# Reading a Binder's Contacts with Dephospho-CoA Kinase, Step by Step

One arginine stands out on this face of the target. It is long and positively charged, it is ringed by greasy neighbours, and the first stretch of the binder gathers around it. The target is bacterial dephospho-CoA kinase, the enzyme that completes coenzyme A synthesis. The binder is a small protein of three helices.

Structures and outcomes alike come from computer models, and no experiment has checked them.

Target sequence: MAIIIGVTGRVGVGKTYLIEGLLKNEPSYDVIDLDKLGHEVLKQESIKEALIKTFGNDILKKNHEVNRGRLGDIIFNDLTQLRLLNNISHPAIKKLAEARIKTSKQNAIIIVGALIKEIGLITRCNYIISIIADNKKREETLGIKKRIDKYQQSDKQYKLMATHVFKNTFLKDIVEKFSVLVQNLLR

Starting design: MVEEISDEELEEIGEELAELYAENGDPSNMSEEEFEEFIEIVREKYGDLVADIIEYLFEFFRN

Co-folded model of the target and the binder:
Amino acid sequence: MAIIIGVTGRVGVGKTYLIEGLLKNEPSYDVIDLDKLGHEVLKQESIKEALIKTFGNDILKKNHEVNRGRLGDIIFNDLTQLRLLNNISHPAIKKLAEARIKTSKQNAIIIVGALIKEIGLITRCNYIISIIADNKKREETLGIKKRIDKYQQSDKQYKLMATHVFKNTFLKDIVEKFSVLVQNLLR
Amino acid sequence: MVEEISDEELEEIGEELAELYAENGDPSNMSEEEFEEFIEIVREKYGDLVADIIEYLFEFFRN
Repeated sequence: MAIIIGVTGRVGVGKTYLIEGLLKNEPSYDVIDLDKLGHEVLKQESIKEALIKTFGNDILKKNHEVNRGRLGDIIFNDLTQLRLLNNISHPAIKKLAEARIKTSKQNAIIIVGALIKEIGLITRCNYIISIIADNKKREETLGIKKRIDKYQQSDKQYKLMATHVFKNTFLKDIVEKFSVLVQNLLR
Repeated sequence: MVEEISDEELEEIGEELAELYAENGDPSNMSEEEFEEFIEIVREKYGDLVADIIEYLFEFFRN
């Protein structure tokens, strides 16, 4: 039975960079990327039908693919409709993630995404690593200025769901440190 | 996150966001610096959680 590690955090904390680095060092993990699954479910005919019934036929392009730009415009012009979109998409993402877990032949599965709680996958994880960005170190290391105090509410929410908090310093050894954390959880 | 925001709050935020969108242009066409400034306006006006939700949605729809 595989050990399932959730890796979560707000946009901009470096989730993708850390996962990509992890896989270079240990390619035997299965990774379930919830954002990629979000795009995949938009290709399902049942989801397209639900989106049309909810948002109108003009959310499909002529080639029968969901027009993400149009859908985004709808949501950004009436944010209350985000609940409708989530009610359609989140169960489908969860179902696809559950299928990926069931068919995995690896001893370790990484579920990564900012919305792991909202999609309802927390209870599937043996561990939750919440990544918090060290914005002072990010500025020193990458030269990208971020205001340190802007993320307190968001960071608090991610810390509350975590079994482990990982502070991304953006230093050159950060992938190695992240890999060690993951390896220790799997031992 | 969205579950913690009332429908009334979402409506109010949405009306203000539509005005910001019209005033600042389509965020999908912004440079990285312009997008950061847009999200900063949202964060200042509506707080940390709302800004992170908006930033996530924008990333999701932009690619």

That arginine is the target's R83. In the starting design, the binder's D7 forms a salt bridge with it, while V2 and I5 reach it through backbone hydrogen bonds. The third helix covers another part of the site, where Y56 meets the target's D35 and F60 meets H39. Each step below changes the working design, meaning the best one so far.

## 1. L57E

Is the L57E variant a weaker or stronger partner for the target? Weaker, it appears, and by a large predicted margin, so the working design stays as it was. L57 sits on the third helix, against the target's F76 and L82. The model gives no reliable placement for E57, so its new contacts are unknown. A likely reason is that a charged side chain suits this greasy patch poorly.

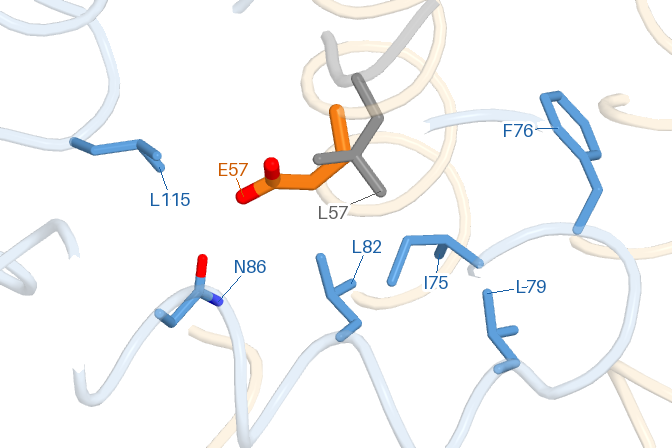
L57E, with the old side chain in gray, the new one in orange and target residues including F76, L79 and L82 in blue. In every panel, a dashed line is a polar contact in that particular model; a bond that most other predictions lack is treated as absent in the text.

## 2. D52A

Please excuse the basic question, but what does D52A do to affinity for the target? It reduces it greatly, according to the prediction, and the substitution is dropped. D52, also on the third helix, hydrogen-bonds to the target's S154 and lies against R10. No trustworthy pose emerges for A52. Alanine's small, nonpolar side chain cannot replace that hydrogen bond, which may explain the loss.

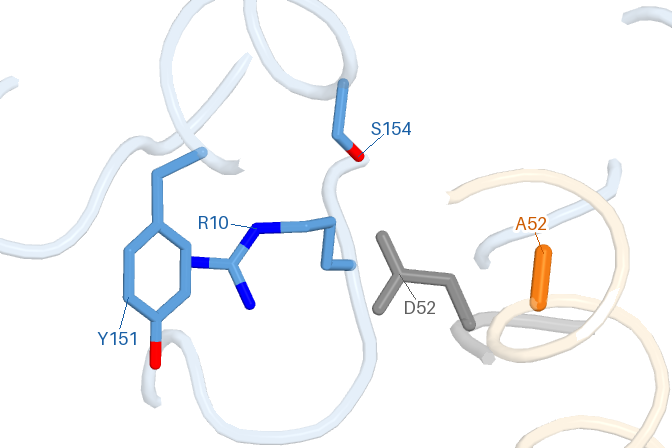
D52A beside the target's R10, Y151 and S154.

## 3. S6L, L10S and D52N

Is it true that S6L, L10S and D52N together would leave binding to the target unaffected? No, binding is predicted to drop, and the working design is kept. S6, in the opening loop, has only a marginal contact with R83. L10, on the first helix, lies against L79, T80 and R83, and D52 holds S154 as before. The variant has no dependable pose, so the loss cannot be assigned to any one substitution.

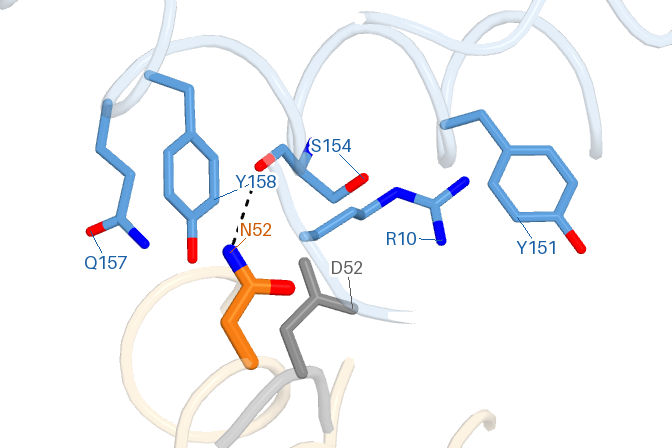
D52N, one of the three substitutions, near the target's R10, Y151, S154 and Q157.

## 4. G14T

Is complex formation with the target favoured or disfavoured by G14T? Favoured, and strongly, in the model's estimate; T14 is carried forward. Position 14 is on the first helix, where glycine only grazes the target's L79. Threonine's side chain hydrogen-bonds to the backbone of L79 and rests against D78. The added hydroxyl probably helps, since glycine has no side chain to offer. Contacts shift elsewhere too: D26 gains a hydrogen bond to N77, while D52 no longer touches R10.

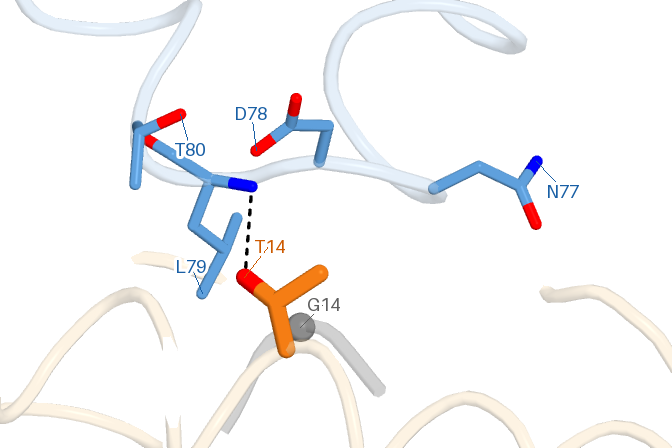
G14T, with the target's N77, D78, L79 and T80.

## 5. Y21F

Will Y21F let the binder engage the target more strongly? No, less strongly, by the model's reckoning, and Y21 stays. This first-helix tyrosine lies against the target's F76 and hydrogen-bonds to that residue's backbone. Phenylalanine keeps the ring contact but loses the hydrogen bond. The missing hydroxyl is the likely cause, although L17 also loses its contact with L79.

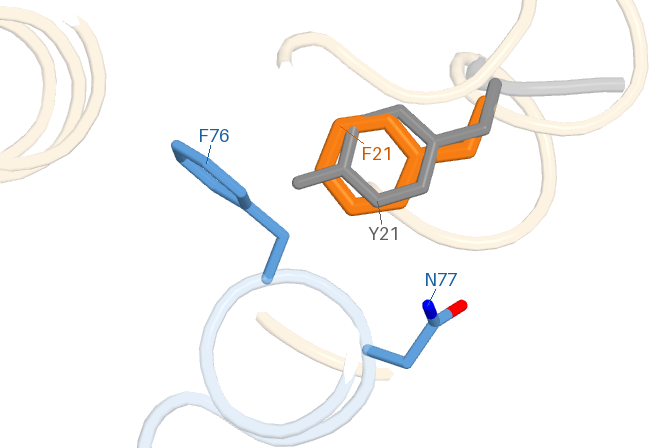
Y21F against the target's F76 and N77.

## 6. V2E, I54F and N63L

Is the variant with V2E, I54F and N63L a weaker or stronger partner for the target? Much weaker, the prediction suggests, and none of the three is kept. In the opening loop, V2 loses its contact with L82 and its backbone hydrogen bond to R83, and E2 finds no stable partner. On the third helix, F54 gains contact with F76 and L79. At the tail, L63 lacks the backbone hydrogen bond that N63 made to R68. Because the three arrive together, the loss cannot be divided among them.

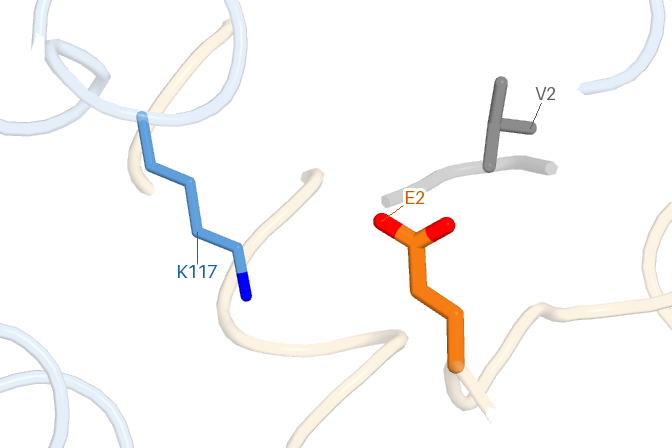
V2E, with the earlier binder laid onto the new pose and the target's K117 drawn.

## 7. F60W

Please excuse the basic question, but what does F60W do to affinity for the target? It lowers it, the model predicts, so F60 remains. Near the end of the third helix, F60 lies against G38, H39 and L42 and makes a backbone hydrogen bond to H39. Tryptophan keeps all of this, adds contact with R68, and gains hydrogen bonds to both H39 and R68. The contacts do not explain the poorer result: a longer list of them is no guarantee of a better design.

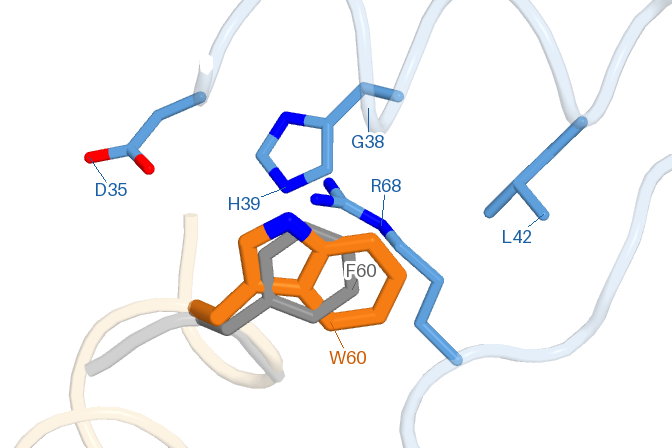
F60W among the target's D35, G38, H39, L42 and R68.

## 8. A18Q

Is it true that A18Q would leave binding to the target unaffected? No, binding is predicted to rise, and Q18 joins the working design. A18, on the first helix, has no lasting contact with the target. Glutamine hydrogen-bonds to N77, through both that residue's side chain and its backbone. A polar side chain meeting a polar neighbour is a reasonable explanation. T14 and Y21 now touch N77 as well, though V2 loses its contact with R83.

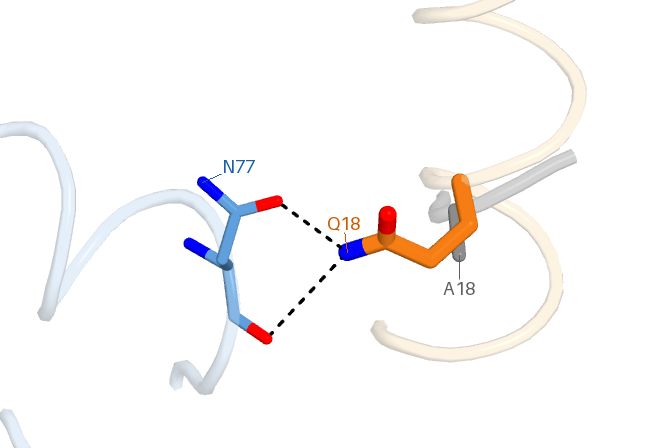
A18Q and the target's N77.

## 9. F60W, now alongside Q18

Is complex formation with the target favoured or disfavoured by F60W in this updated design? Disfavoured, the model indicates, and F60 is retained. W60 again keeps the contacts with G38, H39 and L42 and adds R68. This time Q18 also loses its hydrogen bond to the backbone of N77. That may contribute, but it was not part of the earlier F60W result, so the cause remains unclear.

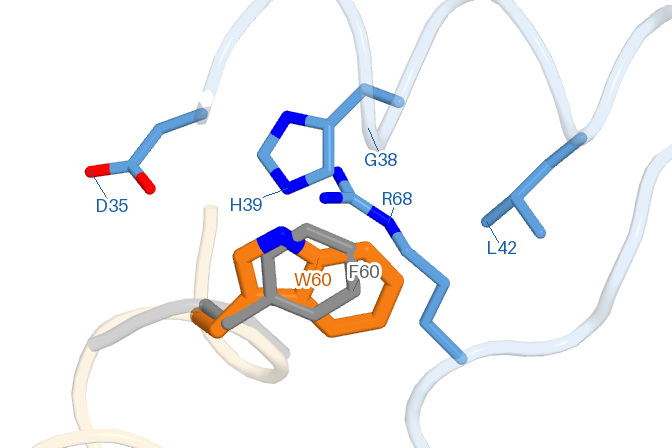
F60W in the Q18 design, with the target's D35, G38, H39, L42 and R68.

## 10. I5E, L10T and F60M

Will I5E, L10T and F60M together let the binder engage the target more strongly? No, far less strongly, by prediction, and the working design is unchanged. I5 makes a backbone hydrogen bond to R83, L10 covers L79 and T80, and F60 sits by H39. The model cannot place the triple variant with confidence. There are no new contacts to compare, and no single substitution can be blamed.

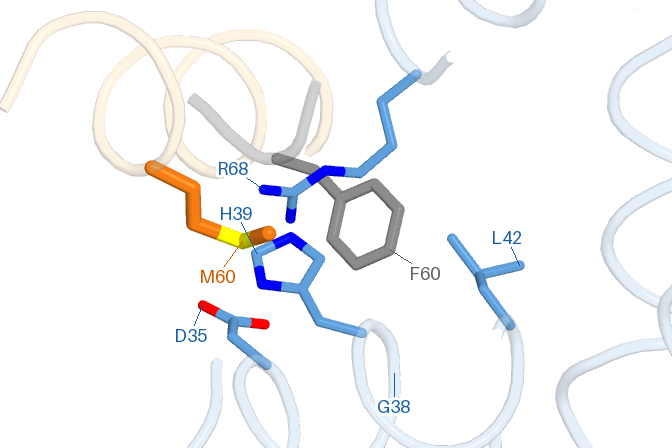
F60M laid onto the earlier design's pose, with the target's D35, G38, H39, L42 and R68.

## 11. M1L, E3D and F60W

Is the variant with M1L, E3D and F60W a weaker or stronger partner for the target? Considerably weaker, it appears from the model, and all three are set aside. L1 keeps a backbone hydrogen bond to E118 but loses M1's contact with L115. D3 gains a salt bridge with R83, where E3 had only slight contact. W60 touches D35 and hydrogen-bonds to its backbone. F60W alone also scored poorly in the earlier predictions, but how much each change contributes here is unknown.

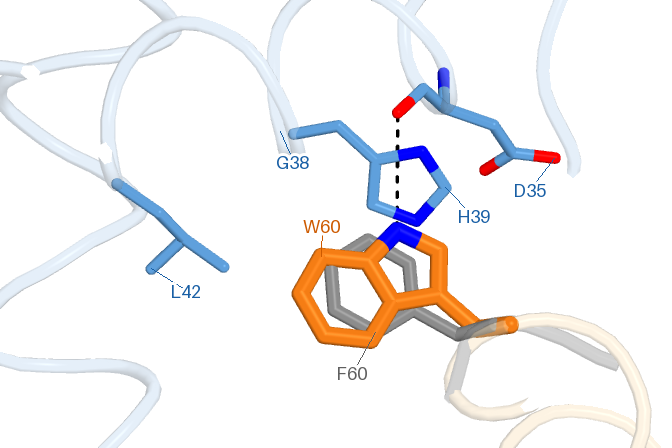
F60W from the triple variant, with the target's D35, G38, H39 and L42.

## 12. I13V

Please excuse the basic question, but what does I13V do to affinity for the target? It leaves it about where it was, the model suggests, and I13 stays. Both side chains, on the first helix, make only light contact with L79. They are similar in size and equally nonpolar, which probably accounts for the near tie.

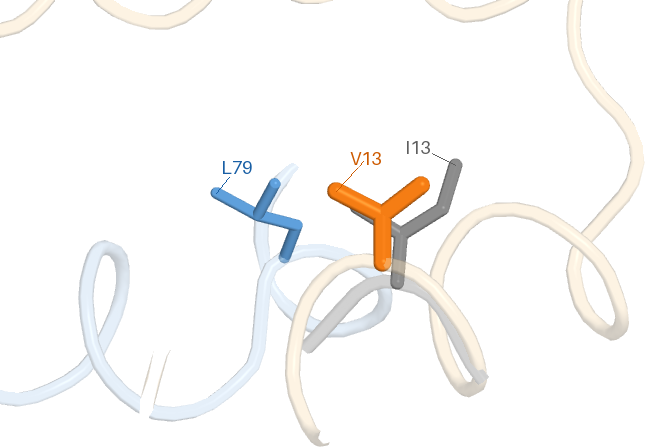
I13V near the target's L79.

## 13. Y21F, now alongside Q18

Is it true that Y21F would leave binding to the target unaffected in this design? No, binding is predicted to drop sharply, and Y21 is kept. Here the tyrosine touches both F76 and N77 and hydrogen-bonds to the backbone of F76. Phenylalanine retains only the contact with F76. The lost hydroxyl again offers a likely reason, though D26 also gives up its hydrogen bond to N77.

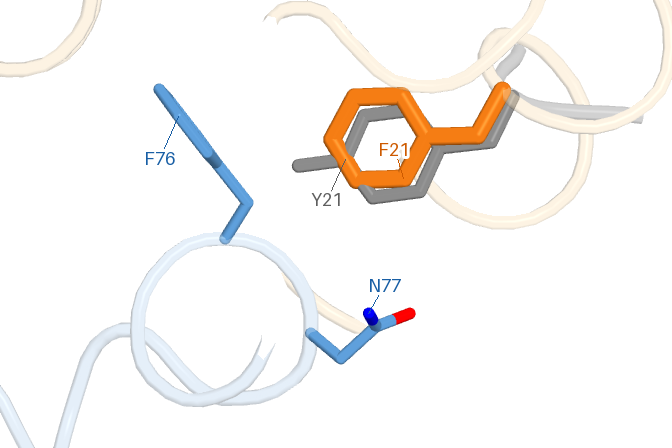
Y21F in the Q18 design, with the target's F76 and N77.

## 14. M1I, E40A and R43I

Is complex formation with the target favoured or disfavoured by M1I, E40A and R43I together? Disfavoured, in the model's view, so the working design stands. I1 loses the contact with L115 and the backbone hydrogen bond to E118. On the second helix, A40 cannot form E40's salt bridge with K150, while I43 still covers K150 and Y151. The lost charge pair may matter, but the three changes cannot be separated.

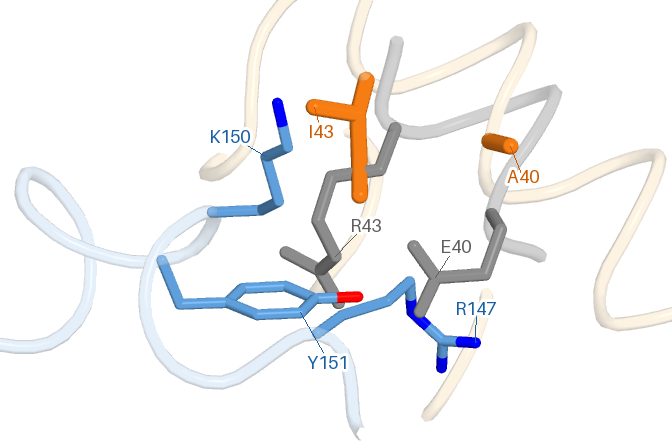
E40A and R43I near the target's R147, K150 and Y151.

## 15. E3D

Will E3D let the binder engage the target more strongly? No, about as strongly, the prediction says, and E3 remains for now. In the opening loop, E3 only brushes R83 and E118, while D3 forms a salt bridge with R83. D7 already pairs with this arginine, so a second acid may add little.

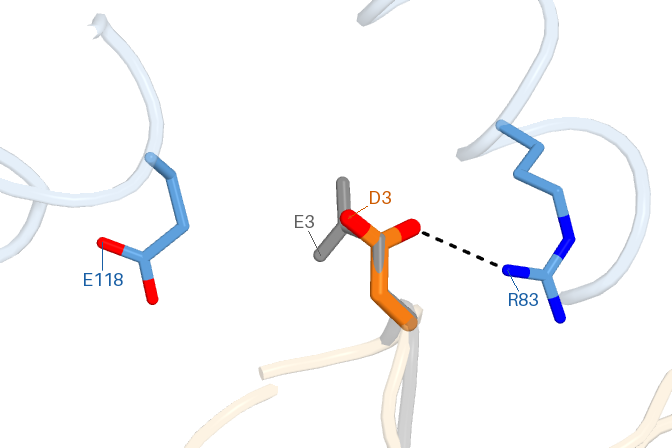
E3D between the target's R83 and E118.

## 16. I5Q, Y21I and P27W

Is the variant with I5Q, Y21I and P27W a weaker or stronger partner for the target? Weaker, the model suggests, and it is not adopted. Q5 keeps the backbone hydrogen bond to R83. I21 loses the hydrogen bond to the backbone of F76 and most of the contact there. In the loop after the first helix, W27 gains G69, G72 and D73, including a hydrogen bond to D73. Losing the tyrosine may outweigh that gain, but the bundle cannot prove it.

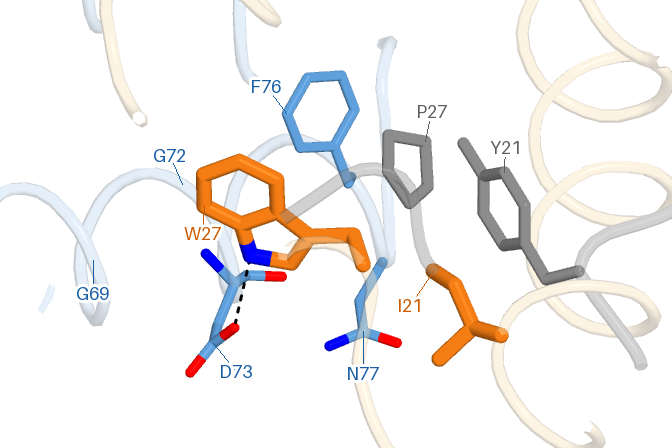
Y21I and P27W around the target's G69, G72, D73, F76 and N77.

## 17. E3D, Q18R and D26P

Please excuse the basic question, but what do E3D, Q18R and D26P together do to affinity for the target? They raise it, according to the model, and all three are carried forward. D3 forms its salt bridge with R83. R18 keeps a hydrogen bond to the backbone of N77 but not the one to its side chain. P26 gives up D26's hydrogen bond to N77, yet it also removes a negative charge close to the target's D73. Easing that repulsion may help. E3D alone made little difference, but the gain cannot be divided between the other two.

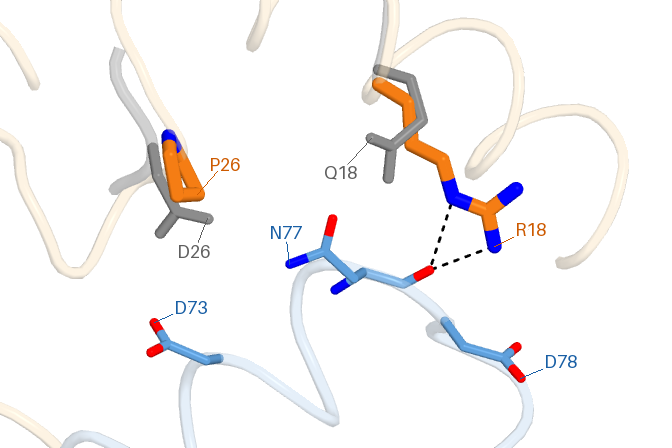
Q18R and D26P beside the target's D73, N77 and D78.

## The design that results

The last working design is also the best overall. It differs from the start by E3D, G14T, A18R and D26P, and the predicted improvement is large.

Final design: MVDEISDEELEEITEELRELYAENGPPSNMSEEEFEEFIEIVREKYGDLVADIIEYLFEFFRN

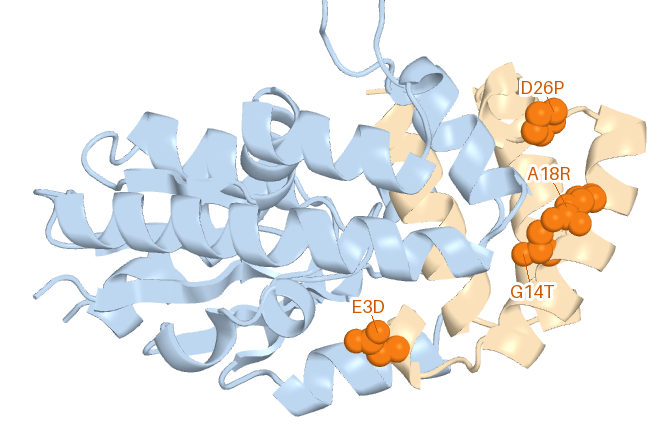
The whole final complex, with the target in pale blue, the binder in pale orange and the side chains that differ from the start as orange spheres.

## What this target wants from a binder

On the first helix, the predictions favor small or medium polar reach toward the stretch from F76 to L79. Threonine at 14 is clearly preferred to glycine. At 18, glutamine improves on alanine, and arginine is also accepted within a successful bundle. Position 21 wants tyrosine, which supplies both a ring and a hydroxyl; phenylalanine falls short in both designs where it appears alone.

On the third helix, position 57 favors a greasy side chain against F76 and L82, not a negative charge. Position 52 favors aspartate near S154 over alanine, while the evidence against asparagine comes only from a bundle. Position 60 favors phenylalanine over tryptophan, for reasons the contacts leave open. Y56, beside D35, and D48, near Q153, hold prominent places but were never varied, so their importance is inferred from contacts alone.

Around R83, acids at 3 and 7 fit the arginine's positive charge, although swapping glutamate for aspartate at 3 changes little by itself. Near D73, avoiding another negative charge looks sensible, but that lesson rests on a bundle. So do the doubts about glutamate at 2 or 5 and about losing E40. Above all, the predictions favor matching the chemistry of each spot over simply collecting more contacts.